Substitutions in a nanobody against MJ0448

The surface this nanobody covers on MJ0448, an uncharacterized protein from Methanocaldococcus jannaschii, is mostly loops, with contributions from short stretches of helix. It mixes aromatic side chains with acidic and basic ones. Every structure and outcome here is computed, and none rests on a binding measurement.

Target sequence: MIKILVDNTAYKKFFAQHGFSALIEINNKRILFDAGQNSITLRENLRLFNEKEGFDYIVLSHGHYDHCDGLKYVIENDLINGKVIAHKDAFLDKYAGNRYIGIDEEIKEYLLKKADLEIIEEPYKIDKDIIVSGYVPREYEYEMEEFQCIKDGKRVKDEVNDDMFLIAKGILITGCSHSGIINVVEYGKKLSEIKGVLGGFHLVGVSDNYLNRIVDYFKSQDFWIMPMHCTGFKALTKLSQLNNFVYGHVGKIIGI

Starting nanobody: QVQLVESGGGMVQPGGSLRLSCAASGFTFSDYRMSWVRRAPGKGPEWVSTISWSGGSTSYADSVKGRFTISRDNAKNTLYLQMNSLKPEDTALYYCARDETWYESYFDYWGQGTQVTVSS

The two are predicted to dock like this:
Amino acid sequence: MIKILVDNTAYKKFFAQHGFSALIEINNKRILFDAGQNSITLRENLRLFNEKEGFDYIVLSHGHYDHCDGLKYVIENDLINGKVIAHKDAFLDKYAGNRYIGIDEEIKEYLLKKADLEIIEEPYKIDKDIIVSGYVPREYEYEMEEFQCIKDGKRVKDEVNDDMFLIAKGILITGCSHSGIINVVEYGKKLSEIKGVLGGFHLVGVSDNYLNRIVDYFKSQDFWIMPMHCTGFKALTKLSQLNNFVYGHVGKIIGI
Amino acid sequence: QVQLVESGGGMVQPGGSLRLSCAASGFTFSDYRMSWVRRAPGKGPEWVSTISWSGGSTSYADSVKGRFTISRDNAKNTLYLQMNSLKPEDTALYYCARDETWYESYFDYWGQGTQVTVSS
């Protein structure tokens, strides 16, 4: 079962916020995929789902604040029962233009010093039904927002090599797809059969040519799509016309 | 009810300094990124600076980098902006804002602002 905990859109009683988080419950494992941007939204949406238990795994899709800083709640309430899985670049100081967009320093310090942190670059199996991608190869052209990070005291281009996804029983879950959504899905197909794709496709601000290519790509696929978070309104208006489109929001529950 | 109340503005000569304060209430201040935004006469809003919820990470517009310092005291629910080496182009109404997103420049709550005037 997959529950959408944080998204820019919410249904009825739930709280919307810029960010992403999903709870995956499979094979007696509780996995938190991203945590949104703050404690109060994650806490309140978990409460509204009547979710009280800690997490056996936490997976960070990448090191941006709107995916990670909700971990403040998780850490302060001792809800980490097992491993935190991330790519090493998730912990870089990250920027969009001049704006800091990386993980809060207190969360970074906790994860690096106190958590049972599993740093990955290659695919990582949690079990036979659950795979975390690791680094996503960039084999297809894509458009990405210009990001920067600090390496060796210098501001350099950030290719977001820490962008990762999770597959649970053929459902691909992505945070923002900063490696390009076609690269995410095509790499996912090498790791598992794909029945559905959900999360942020990061199509806000892309060219019309690229957006049309994405629409055509998904039109030809035999799995459903649930684009959310950073996908953007213009992209949603086009993707929503596809026969395999599913409307996503906080409060959504996906059976698996 | 969310409230943000700015103070500490005034008149100052070029090269001078001011410290702005923003008192926050009606929400858990330590859960939010905070920003300073300014509006010069006849202009739209301009982002100045942002601070992470713990205060450990800060960012600045190019126009103020090296001169302005953002800080916060989560125990006092207060945001600060130390402004040094002030220039006439820093003349503006300065707002304290809750900062929700980096690519849409959305600020969901604003104060009334505090006026900073830099003139000889």
């Amino acid at each position: 079962m997959i529950k959408i905990l944080v998204d820019n859109t919410a249904y009825k009683k739930f709280f919307a916020q810029h960010g992403f988080s999903a709870l995956i419950e499979i094979n007696n494992k509780r996995i938190l995929f991203d945590a949104g941007q703050n404690s109060i939204t994650l806490r309140e949406n978990l409460r509204l789902f009547n979710e009280k238990e800690g997490f056996d795994y936490i997976v960070l899709s990448h090191g941006h604040y709107d995916h990670c800083d909700g971990l403040k709640y998780v850490i302060e309430n001792d809800l980490i029962n097992g491993k935190v899985i991330a790519h090493k670049d998730a912990f870089l100081d990250k920027y969009a233009g001049n704006r800091y967009i990386g993980i809060d320093e207190e969360i970074k310090e906790y994860l690096l010093k106190k958590a049972d942190l599993e740093i990955i670059e290659e695919p990582y199996k949690i079990d036979k039904d659950i795979i975390v991608s690791g680094y996503v190869p960039r084999e297809y052209e894509y458009e990405m927002e210009e990001f920067q990070c600090i390496k060796d005291g210098k501001r350099v281009k950030d290719e977001v090599n820490d962008d990762m996804f999770l597959i649970a029983k053929g459902i691909l879950i992505t945070g923002c797809s900063h490696s390009g959504i076609i690269n995410v899905v095509e790499y996912g197909k090498k790791l598992s059969e794909i029945k559905g794709v959900l999360g942020g496709f990061h199509l806000v601000g892309v060219s019309d040519n690229y957006l049309n290519r994405i629409v055509d790509y998904f039109k030809s696929q035999d799995f459903w799509i649930m684009p959310m978070h950073c996908t953007g309104f213009k992209a949603l208006t086009k993707l929503s016309q596809l026969n395999n489109f599913v409307y996503g929001h906080v409060g959504k529950i996906i059976g698996i | 009810q969310v409230q943000l109340v700015e103070s500490g503005g005034g008149m100052v000569q070029p090269g001078g300094s001011l410290r702005l304060s923003c008192a926050a209430s009606g929400f858990t201040f330590s859960d939010y990124r905070m920003s300073w935004v300014r509006r010069a006469p006849g202009k739209g809003p301009e982002w100045v600076s942002t601070i992470s919820w713990s205060g450990g990470s800060t960012s600045y517009a190019d126009s103020v980098k090296g001169r302005f310092t953002i800080s916060r005291d989560n125990a006092k629910n207060t945001l600060y902006l130390q402004m040094n080496s002030l220039k006439p182009e820093d003349t503006a109404l300065y707002y304290c804002a809750r900062d929700e997103t980096w690519y849409e420049s959305y600020f969901d709550y604003w104060g009334q602002g505090t006026q900073v005037t830099v003139s000889s």

Numbering is sequential along each chain, with no antibody scheme applied. Residues belong to the binder unless called the target's. Each variant is built on the running best and compared with it.

1. This variant has threonine in place of Trp53 and leucine in place of Ser57, both in CDR2. Trp53 lies against target Asp69, Lys72, Asp104, Glu106 and Ile107, and Ser57 against target Tyr100. It ranks far worse, and the starting design stays. No reliable binding arrangement emerges. Losing the broad indole surface is a plausible cause, though the leucine may contribute.

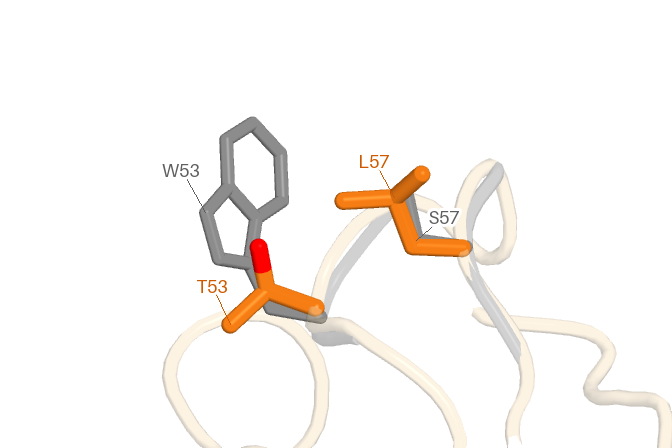
Threonine in place of Trp53 and leucine in place of Ser57, with old side chains gray and new ones orange; target residues, where drawn in these close-ups, are blue. In every panel, a dashed line is a polar contact in that particular model; the text goes by what most predictions agree on, which may be fewer bonds.

2. Aspartate goes in place of Thr50 in CDR2, and glycine in place of Tyr106 in CDR3. Thr50 only grazes target Arg99, and Tyr106 has no lasting contact. The pair is computed to be favorable and becomes the running best. Asp50 forms a salt bridge with target Arg99, while Asp31 and Tyr32 pick up target Ile40. The charge pairing may help, but Gly106, though it makes no steady contact, could also change how the loop settles.

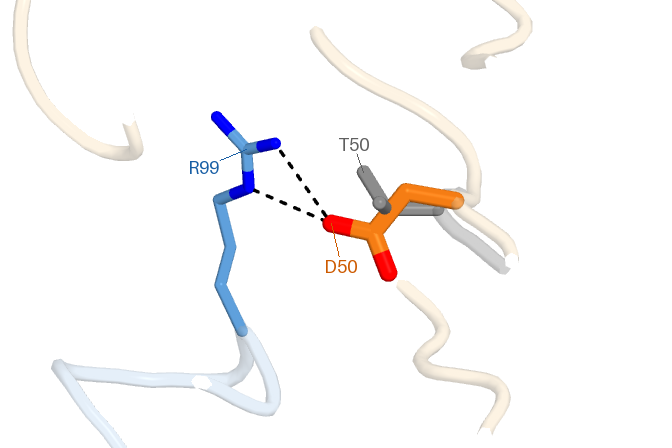
Aspartate in place of Thr50, with target Arg99.

3. Here histidine is in place of Tyr32 in CDR1, tyrosine in place of Ser52 in CDR2, and methionine in place of Trp102 in CDR3. Tyr32 touches target Ile40, Ser52 hydrogen-bonds to target Asp104, and Trp102 nestles among target Tyr65, Asp66, Ala96, Arg99, Ile101 and Phe147. The result is a much poorer predicted binder and is dropped. Its placement is uncertain. Crowding at 52 and loss of the large ring at 102 are both reasonable suspects.

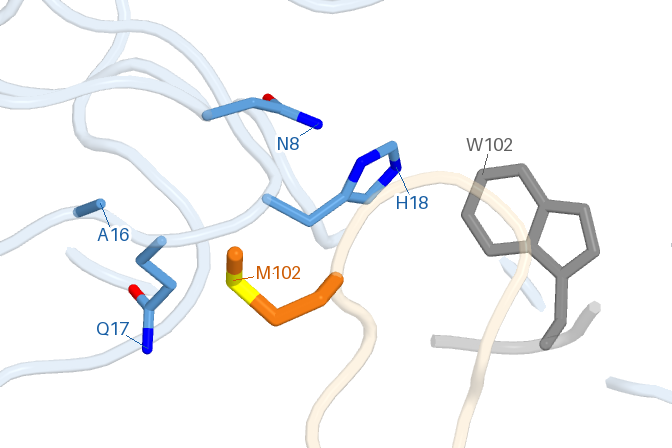
Methionine in place of Trp102, overlaid, with target Asn8, Ala16, Gln17 and His18.

4. CDR1 takes glutamate in place of Thr28 and aspartate in place of Ser30, alongside threonine in place of Asp50 and glutamate in place of framework Lys65. Thr28 brushes target Ile40, the Ser30 backbone bonds to target Lys72, Asp50 pairs with target Arg99, and Lys65 sits near the like-charged target Arg155. The variant ranks better, so all four substitutions carry forward. Glu28 rests on target Ile40 and forms a salt bridge with target Arg43, and Asp30 adds one with target Lys72. These pairings and the removed repulsion at 65 probably outweigh the bridge given up at 50, though their shares cannot be separated.

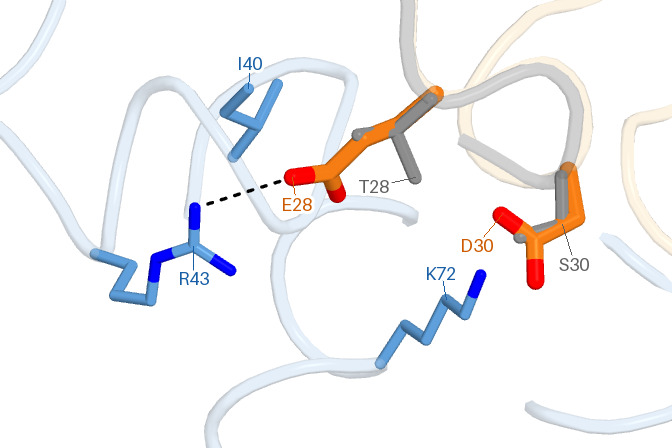
Aspartate in place of Ser30 and glutamate in place of Thr28, with target Ile40, Arg43 and Lys72.

5. Glutamine goes in place of both Trp102 and Phe107 in CDR3. Besides its packing, Trp102 hydrogen-bonds to target Glu145, while Phe107 leans on target Arg99. This is computed to be unfavorable and is not kept. Gln102 hydrogen-bonds to target Tyr65 and Arg99 but packs only against target Ile101, and Gln107 hardly reaches target Arg99. Polar bonds seem a poor exchange for aromatic surface here.

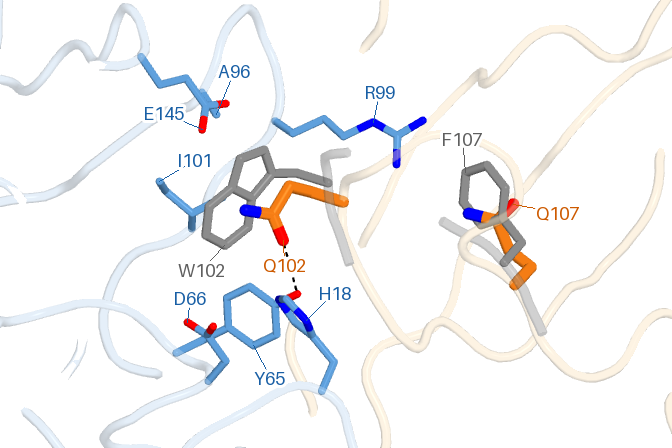
Glutamine in place of Trp102 and Phe107, with target residues including Tyr65, Arg99, Ile101 and Glu145.

6. This variant carries valine in place of Thr50 and tyrosine in place of Phe107. Both old residues meet target Arg99, the threonine only faintly. It is a slightly better predicted binder and becomes the running best. Neither new side chain makes much contact, but Ser59 gains packing against target Tyr95 and a bond to the backbone of target Asn98. The benefit may therefore be indirect.

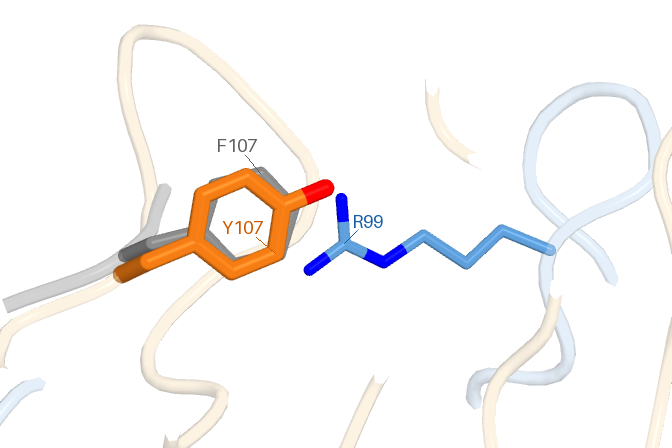
Tyrosine in place of Phe107, with target Arg99.

7. CDR3 receives glutamine in place of Glu100 and phenylalanine in place of Tyr107. Glu100 lies against target His18 and hydrogen-bonds to its backbone, while Tyr107 skims target Arg99. The variant ranks worse and is set aside. Gln100 keeps its backbone bonds to target Gln37 and Tyr65 but trades target His18 for Gln17, and Phe107 remains in marginal contact. Since earlier running bests carry Phe107, the loss of glutamate is the likelier cause.

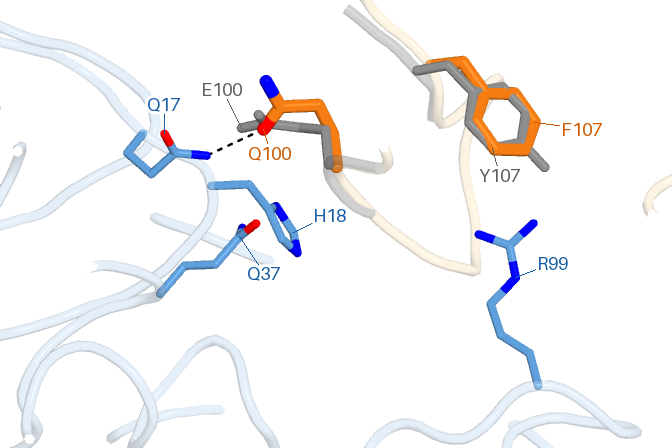
Glutamine in place of Glu100 and phenylalanine in place of Tyr107, with target Gln17, His18, Gln37 and Arg99.

8. Histidine goes in place of Ser52, and glutamate in place of Tyr107. Ser52 touches and hydrogen-bonds to target Asp104, and Tyr107 just reaches target Arg99. The pair is computed to be strongly unfavorable, leaving the running best unchanged. The complex cannot be modelled with confidence. As in variant 3, a ring at 52 may crowd a site suited to serine, though neither variant isolates that substitution.

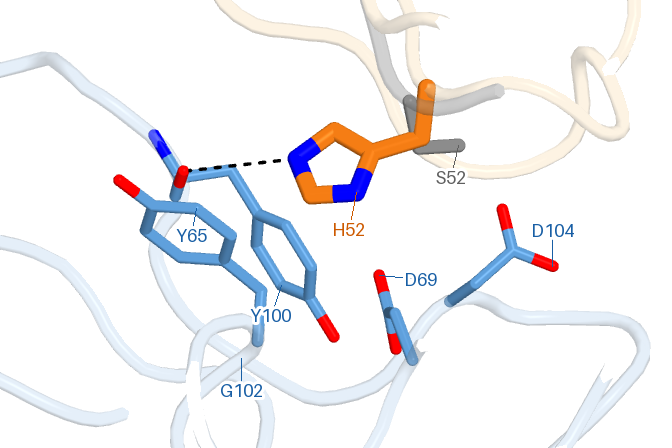
Histidine in place of Ser52, with target Tyr65, Asp69, Tyr100, Gly102 and Asp104.

9. Now lysine is in place of Thr58 in CDR2, and phenylalanine in place of Tyr107. The old residues lightly touch target Tyr100 and Arg99, respectively. This ranks slightly better, and both are carried forward. Lys58 stays peripheral, while Phe107 settles against target Arg99. An aromatic ring suits an arginine neighbor, which may explain the small gain, although the same substitution does not restore that packing in variant 7.

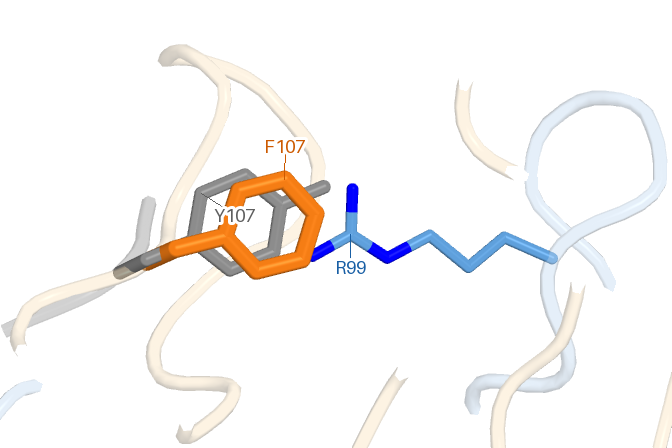
Phenylalanine in place of Tyr107, with target Arg99.

10. The substitutions are tryptophan in place of Lys58 and, in CDR3, lysine in place of Arg98 and histidine in place of Tyr103. Lys58 grazes target Tyr100, Arg98 has no steady target contact, and Tyr103 rests on target His18 and Val204. A far poorer predicted binder results, and it is discarded. With no dependable model of the complex, the contacts cannot show which substitution is responsible.

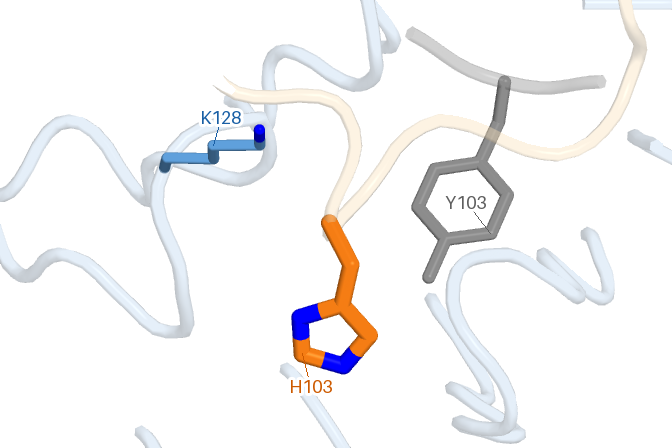
Histidine in place of Tyr103, overlaid, with target Lys128.

11. Methionine in place of Ser59, in CDR2, is the only substitution. The serine fits against target Tyr95 and Tyr100 and hydrogen-bonds to the backbone of target Asn98 and Tyr100. The variant ranks far worse, so Ser59 stays. No clear binding mode remains. Methionine lacks the hydroxyl and is probably too long for a position so close to the target's main chain.

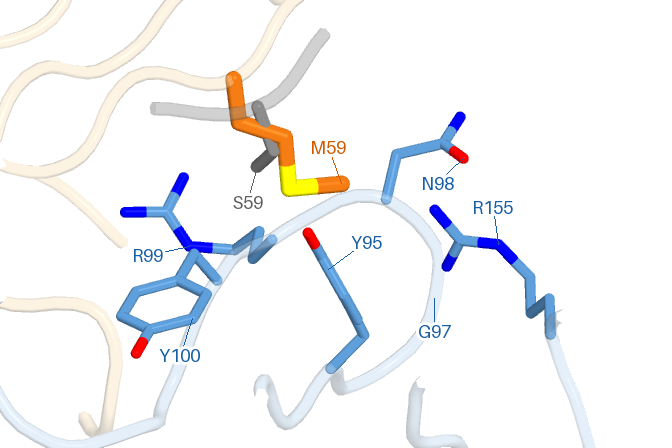
Methionine in place of Ser59, with target residues including Tyr95, Asn98, Arg99 and Tyr100.

12. This variant has phenylalanine in place of Lys58 and histidine in place of Tyr103. Lys58 brushes target Tyr100, and Tyr103 covers target His18 and Val204. The combination is computed to be highly unfavorable and is not adopted. Its position on the target is unresolved. The smaller, more polar histidine might lose the tyrosine's packing, but that reading is tentative.

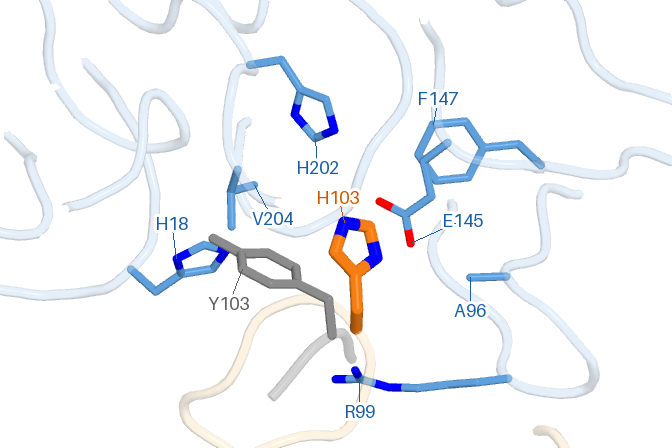
Histidine in place of Tyr103, with target residues including His18, Glu145, His202 and Val204.

13. Phenylalanine in place of Lys58 and histidine in place of Tyr103 now come with tyrosine in place of Glu65, a framework residue without steady target contact. The variant ranks about level with the running best, which is retained. Phe58 skims target Tyr100, His103 only brushes target Arg99 and Glu145, and Tyr65 has no lasting partner. Position 65 alone separates this from variant 12, and its contacts do not explain the gap. Tyr103 thus appears replaceable in some settings.

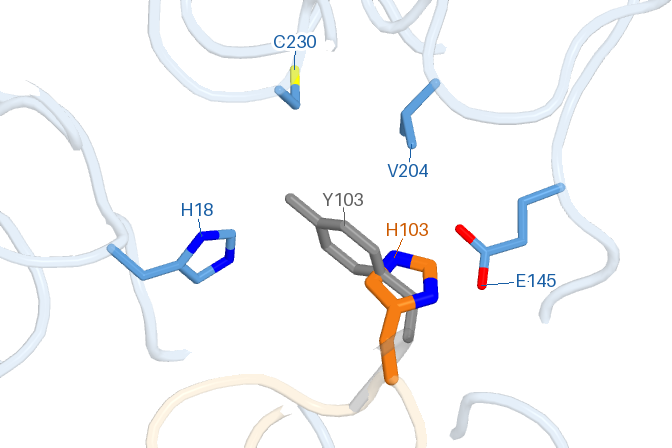
Histidine in place of Tyr103, with target His18, Glu145, Val204 and Cys230.

14. Threonine goes in place of Lys58, and valine in place of Thr101 in CDR3. Lys58 is in faint contact with target Tyr100, while Thr101 touches and hydrogen-bonds to target His18. The outcome is a slightly better predicted binder and a new running best. Thr58 remains marginal. Val101 keeps the packing against target His18 and a backbone bond to target Arg99, suggesting that the branched shape matters more here than the hydroxyl. Either substitution could supply the gain.

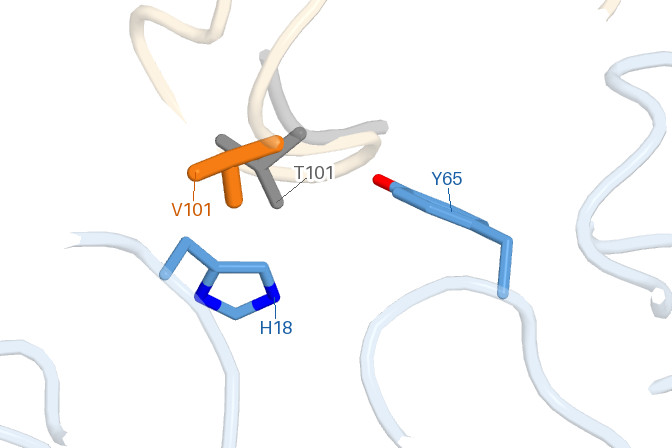
Valine in place of Thr101, with target His18 and Tyr65.

15. CDR3 takes phenylalanine in place of Trp102, valine in place of Glu104 and glutamine in place of Phe107. Trp102 contacts target Tyr65, Asp66, Ala96, Ile101 and Phe147, Glu104 grazes target Val204, and Phe107 lies on target Arg99. This ranks far worse and is dropped. Phe102 no longer reaches target Asp66 or Ala96, Val104 has no steady contact, and Gln107 scarcely meets target Arg99. Reduced aromatic packing is the likely reason, but Gln107 is also in variant 5, so position 102 cannot take all the blame.

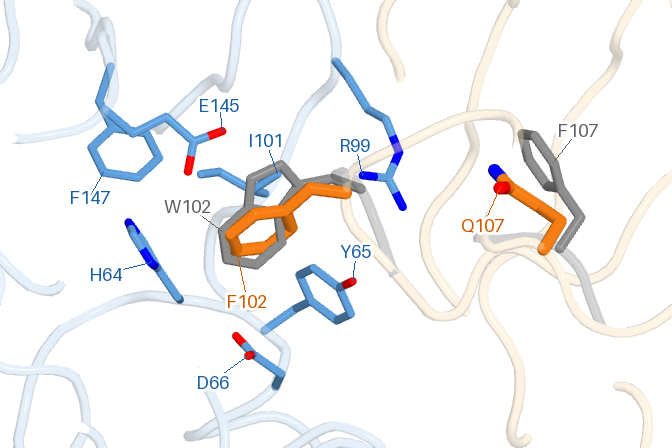
Phenylalanine in place of Trp102 and glutamine in place of Phe107, with target residues including Tyr65, Asp66, Arg99, Ile101 and Phe147.

16. Here isoleucine is in place of Thr58, and aspartate in place of Gly106. The old residues just touch target Tyr100 and Arg99, respectively. The pair is computed to be unfavorable and is not kept. Neither new residue holds a target contact, and packing is lost between Glu100 and target His18 and between Phe107 and target Arg99. A side chain at 106 may push CDR3 out of a shape that glycine allows.

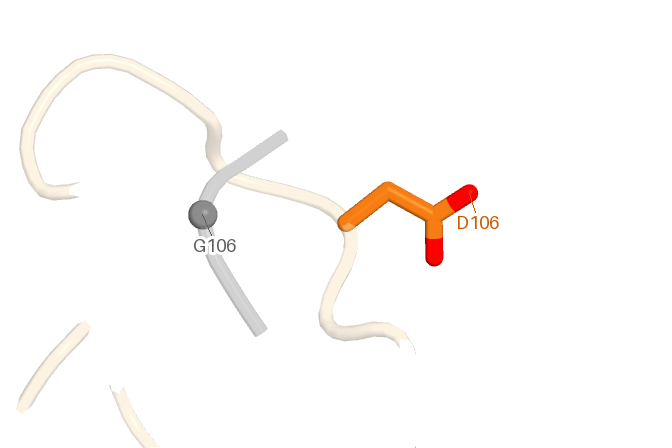
Isoleucine in place of Thr58 is not the focus of this overlay, which shows aspartate in place of Gly106.

The overall best is variant 14, which ranks far better than the start and has a confidently predicted interface. It differs from the start by Glu28, Asp30, Val50, Glu65, Val101 and Gly106.

Final nanobody: QVQLVESGGGMVQPGGSLRLSCAASGFEFDDYRMSWVRRAPGKGPEWVSVISWSGGSTSYADSVEGRFTISRDNAKNTLYLQMNSLKPEDTALYYCARDEVWYESGFDYWGQGTQVTVSS

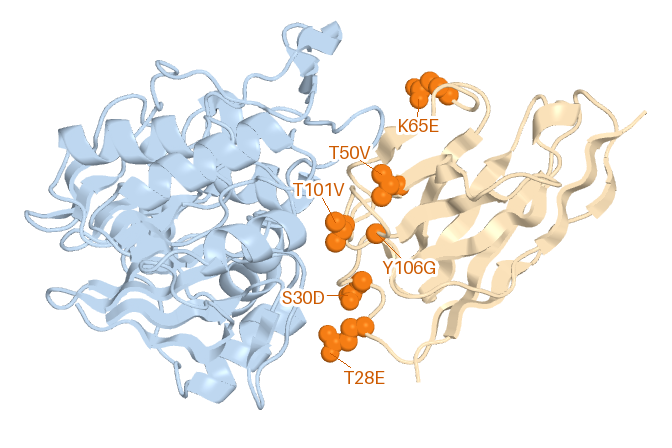
The whole final complex, with the target pale blue, the binder pale orange and side chains that differ from the start as orange spheres.

For this target, the predictions favor large aromatics at the broad contacts: Trp53 against target Lys72, Ile107 and their acidic neighbors, and Trp102 among target Tyr65, Ile101 and Phe147. They favor small hydroxyl side chains where CDR2 approaches closely, most clearly Ser59 and probably Ser52. Acidic residues at 28, 30 and 31 complement target Arg43 and Lys72, and Asp99 pairs with target Arg99. Around target His18, the favored arrangement is Glu100, a small branched residue at 101 and, less certainly, Tyr103, with glycine at 106 and an aromatic at 107 further along the loop.

The predictions argue against bulk at 52 or 59, smaller side chains at 53 or 102, and glutamine at 100 or 107. Apart from Ser59, these preferences come from combined substitutions or modelled contacts, so the weight of each position remains an inference.